Target, a zinc-binding protein (the chain shown may be one domain of it): MDIQVAKVGVVSCSGEEIPEGTLCRLACRRVLDERPGETVTICLPLFIAGGEEERTFASNYPTITVDGCDKLCAAKATEMLSGKPSKSLSIPEILQKHGLTPPVKLRHFGPEEEAAVKAVAAEIARAVDEVLEEE
Starting design, a 90-residue helical minibinder: QSKREARRIARELSAEMKAELRDNYGVEISEENLYKIVYAIAMGMTEIAARFLVEKLGSKEAVDYAIDAIRRKMGEDTARIFAQYARKYQ

Structure prediction before any mutation:
Amino acid sequence: MDIQVAKVGVVSCSGEEIPEGTLCRLACRRVLDERPGETVTICLPLFIAGGEEERTFASNYPTITVDGCDKLCAAKATEMLSGKPSKSLSIPEILQKHGLTPPVKLRHFGPEEEAAVKAVAAEIARAVDEVLEEE
Amino acid sequence: QSKREARRIARELSAEMKAELRDNYGVEISEENLYKIVYAIAMGMTEIAARFLVEKLGSKEAVDYAIDAIRRKMGEDTARIFAQYARKYQ
């Protein structure tokens, strides 16, 4: 289809060895599912395993990275292998902003974790809106 | 006009239309493609949007639904222009 619309990259860390990593992936998935016309993602390891086309992701899309911990895997990998993120979000910082405690479940989230997933997803969606407005 | 308003309309209507077309008209169009089409209409690119949408809808009844949905979200003038182009591509 010849119709072009702006999209924002949303790239999550892969750190489901801590609850904040699971939260990161679930919240990013929610935003991608709720905004399929405005968002796009890439598998983080594809910056290594793919070719030049994949590594131009952050040049082609203004990109938001979301990280579960201070290792900043999504932010660092994106900047090193593709391009500088437009915004870099931190799950611990978002939780603190909303007065929420980190989840205790590692990977199997249920109704108890929904408030955290919703709060983080809303923050990511807000960042998407901000990036789209800067165009 | 603003791109913000066009994006809001496209987000809301594409989700609604995807479900309705699937459930009541047997038409499967991705939410992403519907978003692009509705965004184009909201930005005034109505002819190209009508061409792509009518091609995918496949029936007069589905086209009539689309005209009504556009009317509800974007007003009578936009719906009338869309309907004129939709007849061209049916």

The site on the target had two parts. One was a run of loop residues: M1, D2, I3, V5 and K7 at the start of the chain, and R35, P36, G37 and E38 further on. The other was helical: D33 and E34 beside that second loop, and D129, L132 and E133 near the chain's end. It therefore offered greasy side chains (M1, I3, V5, L132), acids (D2, E38, E133) and a lone lysine, K7. Nothing here was measured at the bench: the structures, the contacts and every verdict on binding are computational predictions.

The starting binder was modelled as meeting this site with three helices. On helix 1, R4 paired with target E133, R7 lay against L132, and R11 formed a salt bridge with E38 despite sitting close to the like-charged R35. On helix 2, E31 touched P36, E32 paired with K7, and N33, Y35, K36, I37, Y39 and A40 covered the stretch from M1 to V5, with Y35 also reaching G37 and E38. On helix 3, F52 rested on M1 and I3. This was the first working design.

The first mutant carried E to L at position 31, and the change was computed to be neutral, so the working design stayed as it was. E31 sat on helix 2 against target P36, and L31 kept that contact. Proline offers no charge for a glutamate to pair with, which may be why losing the acid cost nothing.

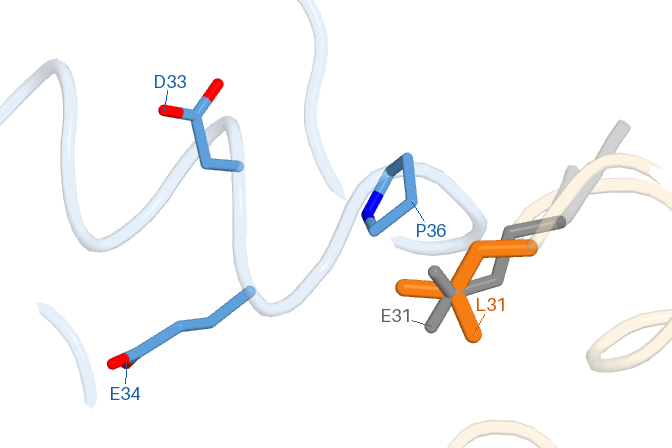
Binder position 31 with the old E31 in gray, the new L31 in orange, and target residues D33, E34 and P36 in blue. Throughout, dashed lines are the polar contacts of just the one model drawn; only those that persist from model to model count as bonds in the text.

The next mutant combined R to K at position 7 with I to F at position 48. The pair was computed to be strongly unfavorable and was dropped. R7, on helix 1, had lain against target L132, while I48, on helix 3, had no steady contact with the target. The mutant's binding pose could not be predicted with confidence, so its contacts explain little, and the two mutations cannot be told apart.

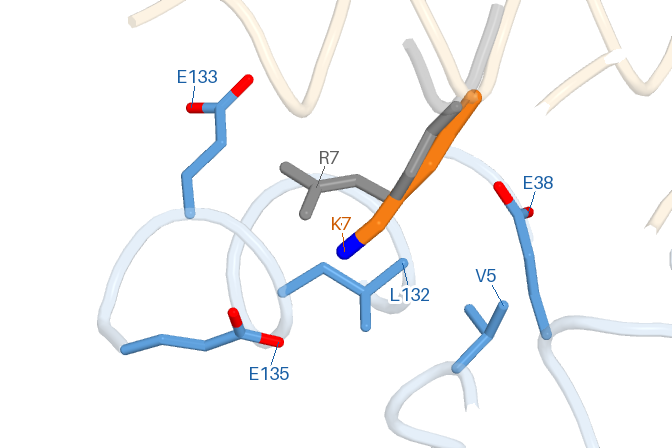
The R to K mutation at binder position 7, with target residues V5, E38, L132, E133 and E135.

R to Q at position 51 was then made alone, and the calculation found it neutral; the working design was kept. Position 51 is on helix 3, and neither the arginine nor the glutamine had a steady target contact. With no partner before or after, a flat result was plausible.

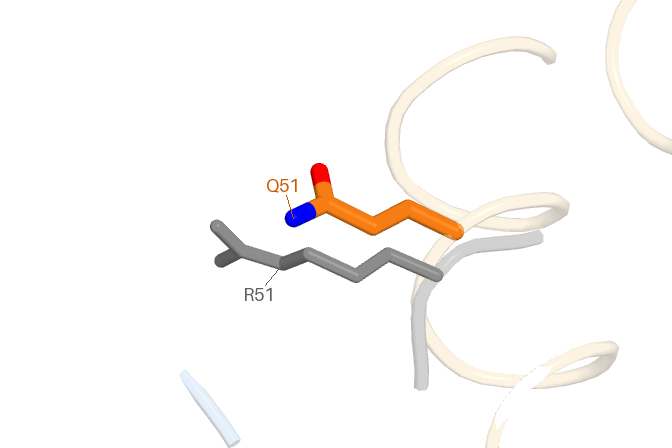
The R to Q mutation at binder position 51, with no target residue close enough to be drawn.

F to W at position 52 was also computed to be neutral and was not carried forward. F52, on helix 3, had touched target M1 and I3; W52 kept M1 but lost I3, and K36 of the binder lost its own contact with I3. Tryptophan is still a large, greasy aromatic, which may be why M1 remained covered and the balance held.

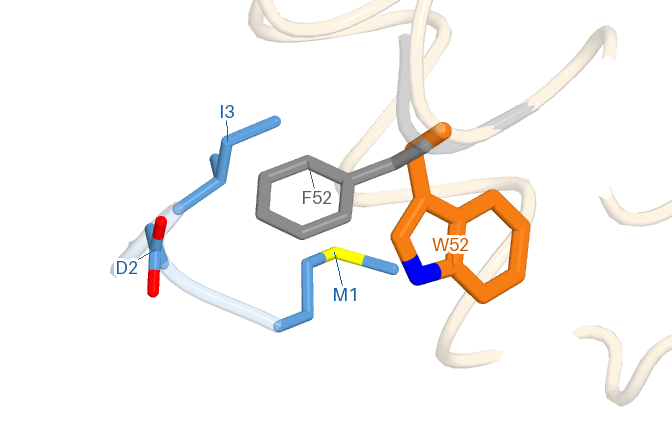
The F to W mutation at binder position 52, beside target residues M1, D2 and I3.

Another double mutant paired I to M at position 37 with A to Y at position 40, both on helix 2. It was strongly disfavored by the calculation, and the working design stood. I37 had rested on target M1 and the small A40 on I3, but no reliable pose came out for the mutant. Tyrosine is much bulkier than alanine and may have been crowded at position 40, though the pair does not show which mutation did the harm.

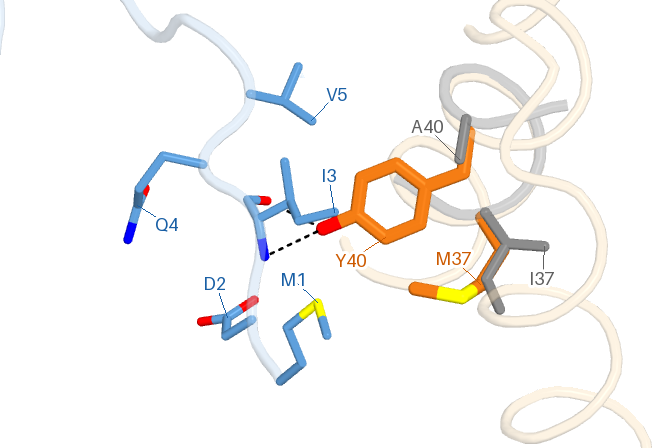
The I to M mutation at position 37 and the A to Y mutation at position 40 of the binder, with target residues M1, D2, I3, Q4 and V5.

E to Q at position 31 was next tried together with I to E at position 48. The pair was computed to be neutral, and the working design did not change. Q31 still touched target P36, while E48 came near D2, another acid. Elsewhere R11 gained a salt bridge with D129 and M45 a contact with I3, but N33 and K36 let go of M1, and K36 also left I3. Repulsion between E48 and D2 may have offset the gains.

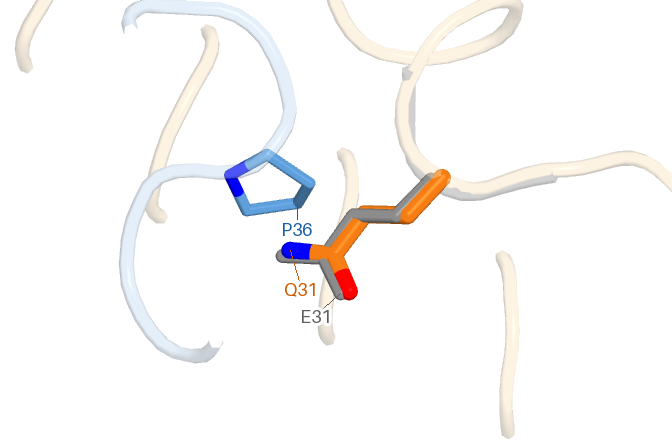
The E to Q mutation at binder position 31, next to target residue P36.

A to L at position 42 came alone, and it was computed to be favorable, so it entered the working design. Position 42 is on helix 2 and had no steady target contact with either residue. The one change at the interface was that F52 of the binder now also touched target D2. That hardly accounts for the result; the larger greasy side chain may have acted within the binder itself.

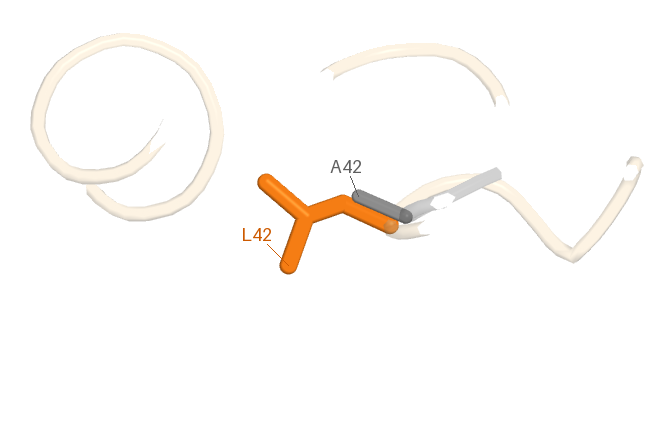
The A to L mutation at binder position 42, with no target residue close enough to be drawn.

On this new background, E to D at position 31 was combined with A to G at position 49, and the pair was disfavored by the calculation. The working design was kept. D31 held on to target P36, but G49, on helix 3, lost the slight contact A49 had made with I3, and Y35 lost V5. Glycine loosens helices, which may have contributed, but the two mutations were not separated.

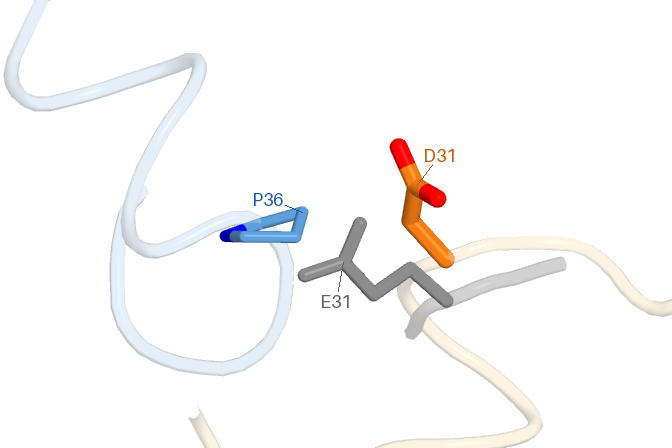
The E to D mutation at binder position 31, next to target residue P36.

E to Q at position 31 was then tested by itself and was computed to be neutral, leaving the working design in place. As with leucine earlier, the contact with target P36 survived the loss of charge. That again suggests the acid had no essential partner there.

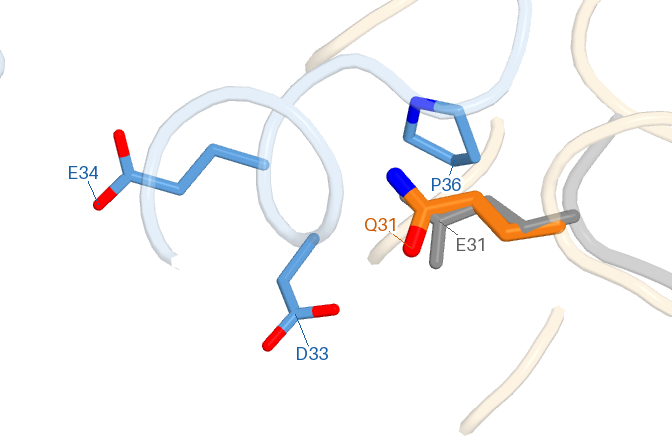
The E to Q mutation at binder position 31, with target residues D33, E34 and P36.

N to M at position 33 was computed to be unfavorable and was not kept. This helix 2 residue touched target M1 both as asparagine and as methionine, so more greasy surface brought no new contact. F52 lost its contact with D2. That may be part of the cost, but the contacts leave most of it unexplained.

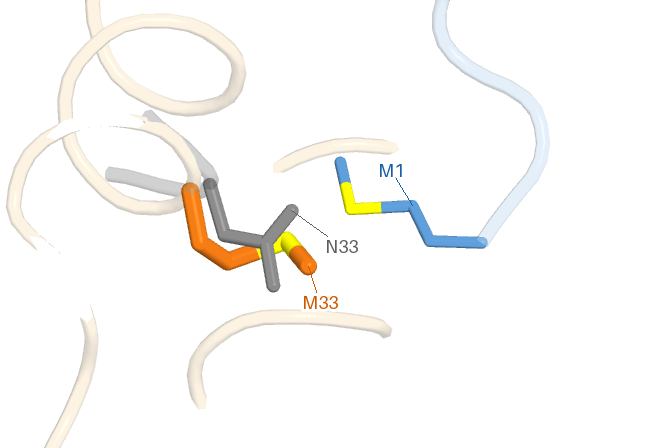
The N to M mutation at binder position 33, beside target residue M1.

R to M at position 7, this time without a companion, was strongly disfavored by the calculation; the working design stayed. R7 had lain against target E38 and L132, whereas the mutant gave no dependable pose. Methionine can sit beside a leucine but carries no charge to satisfy an acid such as E38, a likely reason for the loss.

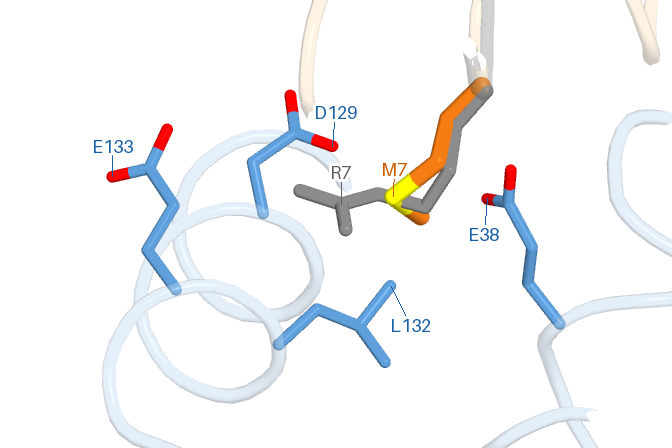
The R to M mutation at binder position 7, with the mutant laid onto the earlier design's pose and target residues E38, D129, L132 and E133 shown.

E to T at position 32 was computed to be strongly unfavorable and was rejected. E32, on helix 2, had formed a salt bridge with target K7. T32 instead made a side-chain hydrogen bond to the backbone of P36. Threonine has no charge, so the new bond probably could not make up for the lost ion pair.

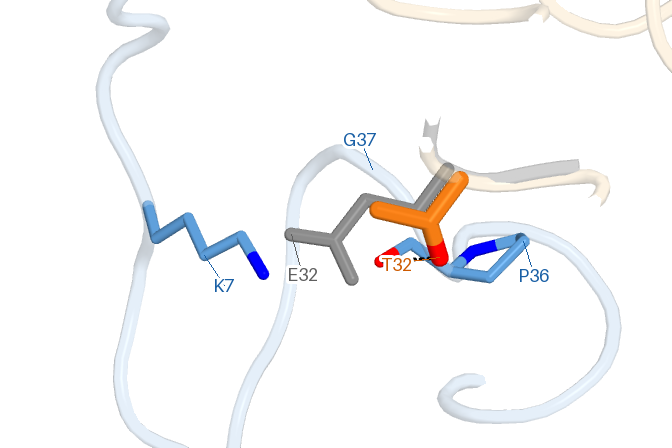
The E to T mutation at binder position 32, with target residues K7, P36 and G37.

E to N at the same position 32 was likewise strongly disfavored by the calculation, and the working design was unchanged. Asparagine is polar but uncharged, and again the salt bridge with target K7 could not form. Here the pose itself was no longer predicted with confidence.

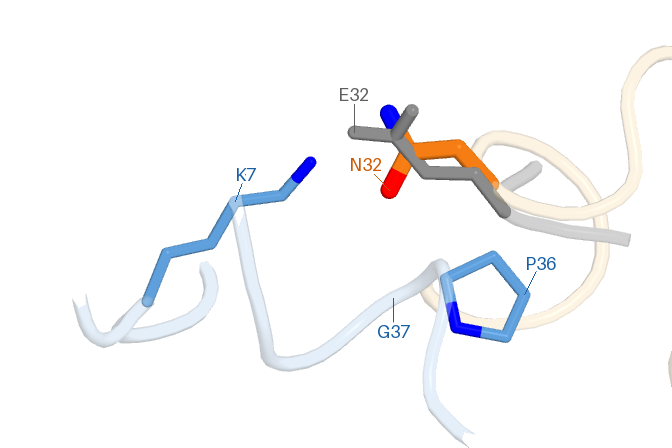
The E to N mutation at binder position 32, with target residues K7, P36 and G37.

R to Q at position 51 was repeated now that L42 was in place. This time it was computed to be favorable and joined the working design. R51 had lacked a steady contact, while Q51 rested on target M1. Around it, R4 touched E133 more closely, K36 paired with D2 and I48 reached M1; in exchange, R11 lost some contact with E38, N33 left M1 and Y35 lost its hydrogen bond to E38. Uncharged glutamine may sit more easily beside a greasy methionine, though the earlier neutral result shows that the benefit depended on the background.

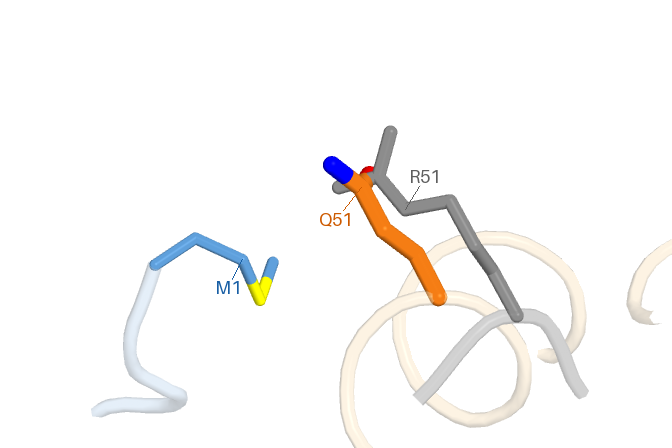
The R to Q mutation at binder position 51, beside target residue M1.

T to I at position 78 was computed to be strongly unfavorable and was left out. T78 is on helix 5, away from the target, and had no steady contact to lose. The mutant gave no trustworthy pose, and the contacts do not say why; a greasy side chain may have been poorly tolerated within the binder.

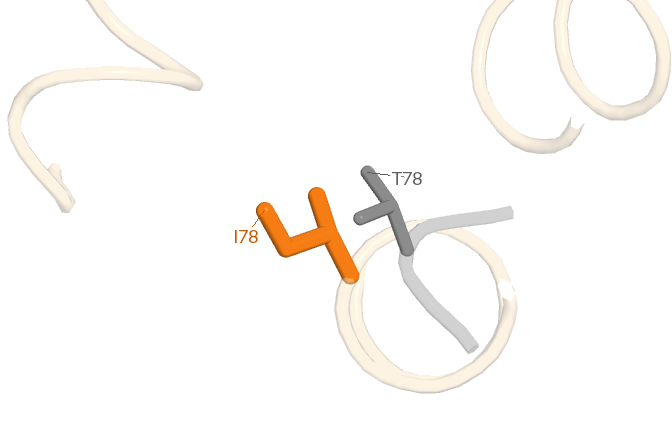
The T to I mutation at binder position 78, with the mutant laid onto the earlier design's pose and no target residue close enough to be drawn.

E to Q at position 31 and I to E at position 48 were paired again on the updated background. The pair was now favored by the calculation, and both mutations were carried forward. Q31 kept target P36; E48 kept M1 but gave up I3, and E32 gained a contact with G37. Unlike before, E48 was not seen close to D2, so less repulsion may have helped. The credit belongs to the pair, although Q31 alone had been neutral on an earlier background.

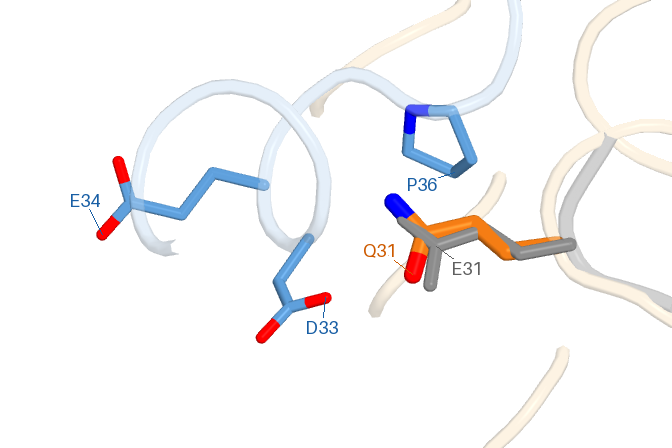
The E to Q mutation at binder position 31, with target residues D33, E34 and P36.

Q to N at position 31 was then joined with Y to F at position 39, both on helix 2. The pair was computed to be unfavorable, and the working design stood. N31 still touched target P36 and F39 still touched V5, but E32 lost G37. Asparagine is shorter than glutamine and phenylalanine lacks tyrosine's hydroxyl; either difference might matter, and the contacts do not decide between them.

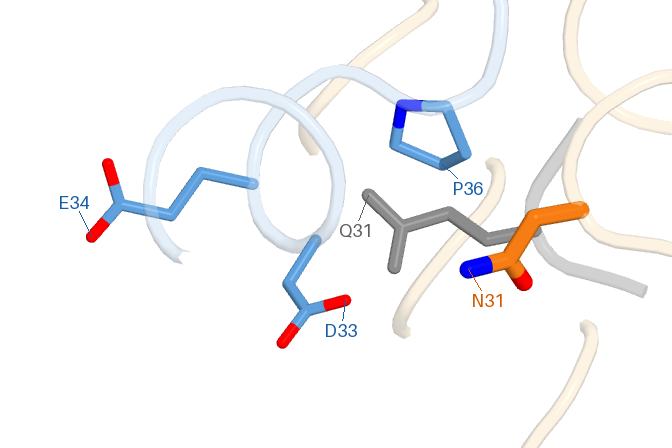
The Q to N mutation at binder position 31, with target residues D33, E34 and P36.

The last mutant combined Q to E at position 51 with F to Y at position 52, on helix 3. It was disfavored by the calculation and was not kept. E51 still touched target M1, and Y52 held M1, D2 and I3 while adding a hydrogen bond to D2. E32, however, lost G37. An extra acid in a region that already held E48 and target D2 may have cost more than the new bond returned, but the two mutations were not tested apart.

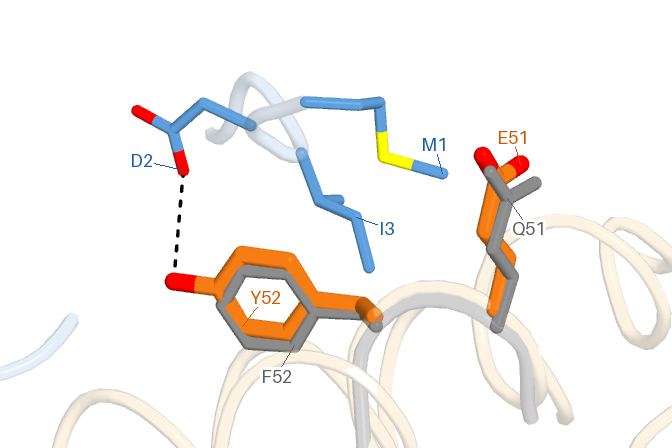
The Q to E mutation at position 51 and the F to Y mutation at position 52 of the binder, with target residues M1, D2 and I3.

The best design overall was therefore the working design carrying Q31, L42, E48 and Q51. Compared with the starting design, it was computed to be strongly favorable.

Final design: QSKREARRIARELSAEMKAELRDNYGVEISQENLYKIVYAILMGMTEEAAQFLVEKLGSKEAVDYAIDAIRRKMGEDTARIFAQYARKYQ

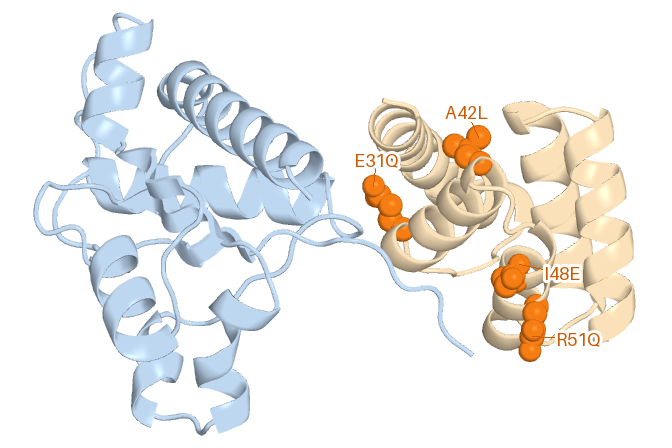
The whole final complex, with the target in pale blue, the binder in pale orange, and the side chains that differ from the starting design as orange spheres.

For this target, the predictions favor a binder that matches charge at the edges and covers the greasy start of the chain in between. Helix 1 supplied the positive side: R4 paired with target E133, R11 with E38, and R7 lay along L132. Of these only position 7 was tested. Methionine there was strongly disfavored, and lysine failed too, but only alongside a second mutation, so arginine is the safe choice.

On helix 2, position 32 needed an acid for target K7, since both uncharged replacements were strongly disfavored. Y35, K36 and Y39 covered V5, K36 also paired with D2, and the small A40 sat on I3. Bulk at position 40 is a risk, though not a proven one. Asparagine was preferred to methionine at position 33. Position 31, against P36, was forgiving: leucine and glutamine were each neutral alone, while the shorter aspartate and asparagine appeared only in unfavorable pairs.

On helix 3, position 52 called for a large aromatic that could rest on M1 and I3. Phenylalanine served well, tryptophan was no better, and tyrosine was tried only in an unfavorable pair. Glutamine at position 51 suited M1 once L42 was present, and E48 was accepted alongside Q31. E55 completed the helix with a side-chain hydrogen bond to the backbone of M1.

Residues away from the target mattered as well: L42 was computed to help and I78 to do serious harm, neither through a direct contact. The predictions thus favor keeping the charged pairs, keeping greasy cover over M1, I3 and V5, and retesting a neutral mutation when the background changes, as position 51 showed. They advise against removing charge at positions 7 and 32, or assuming that a residue far from the interface is free to change.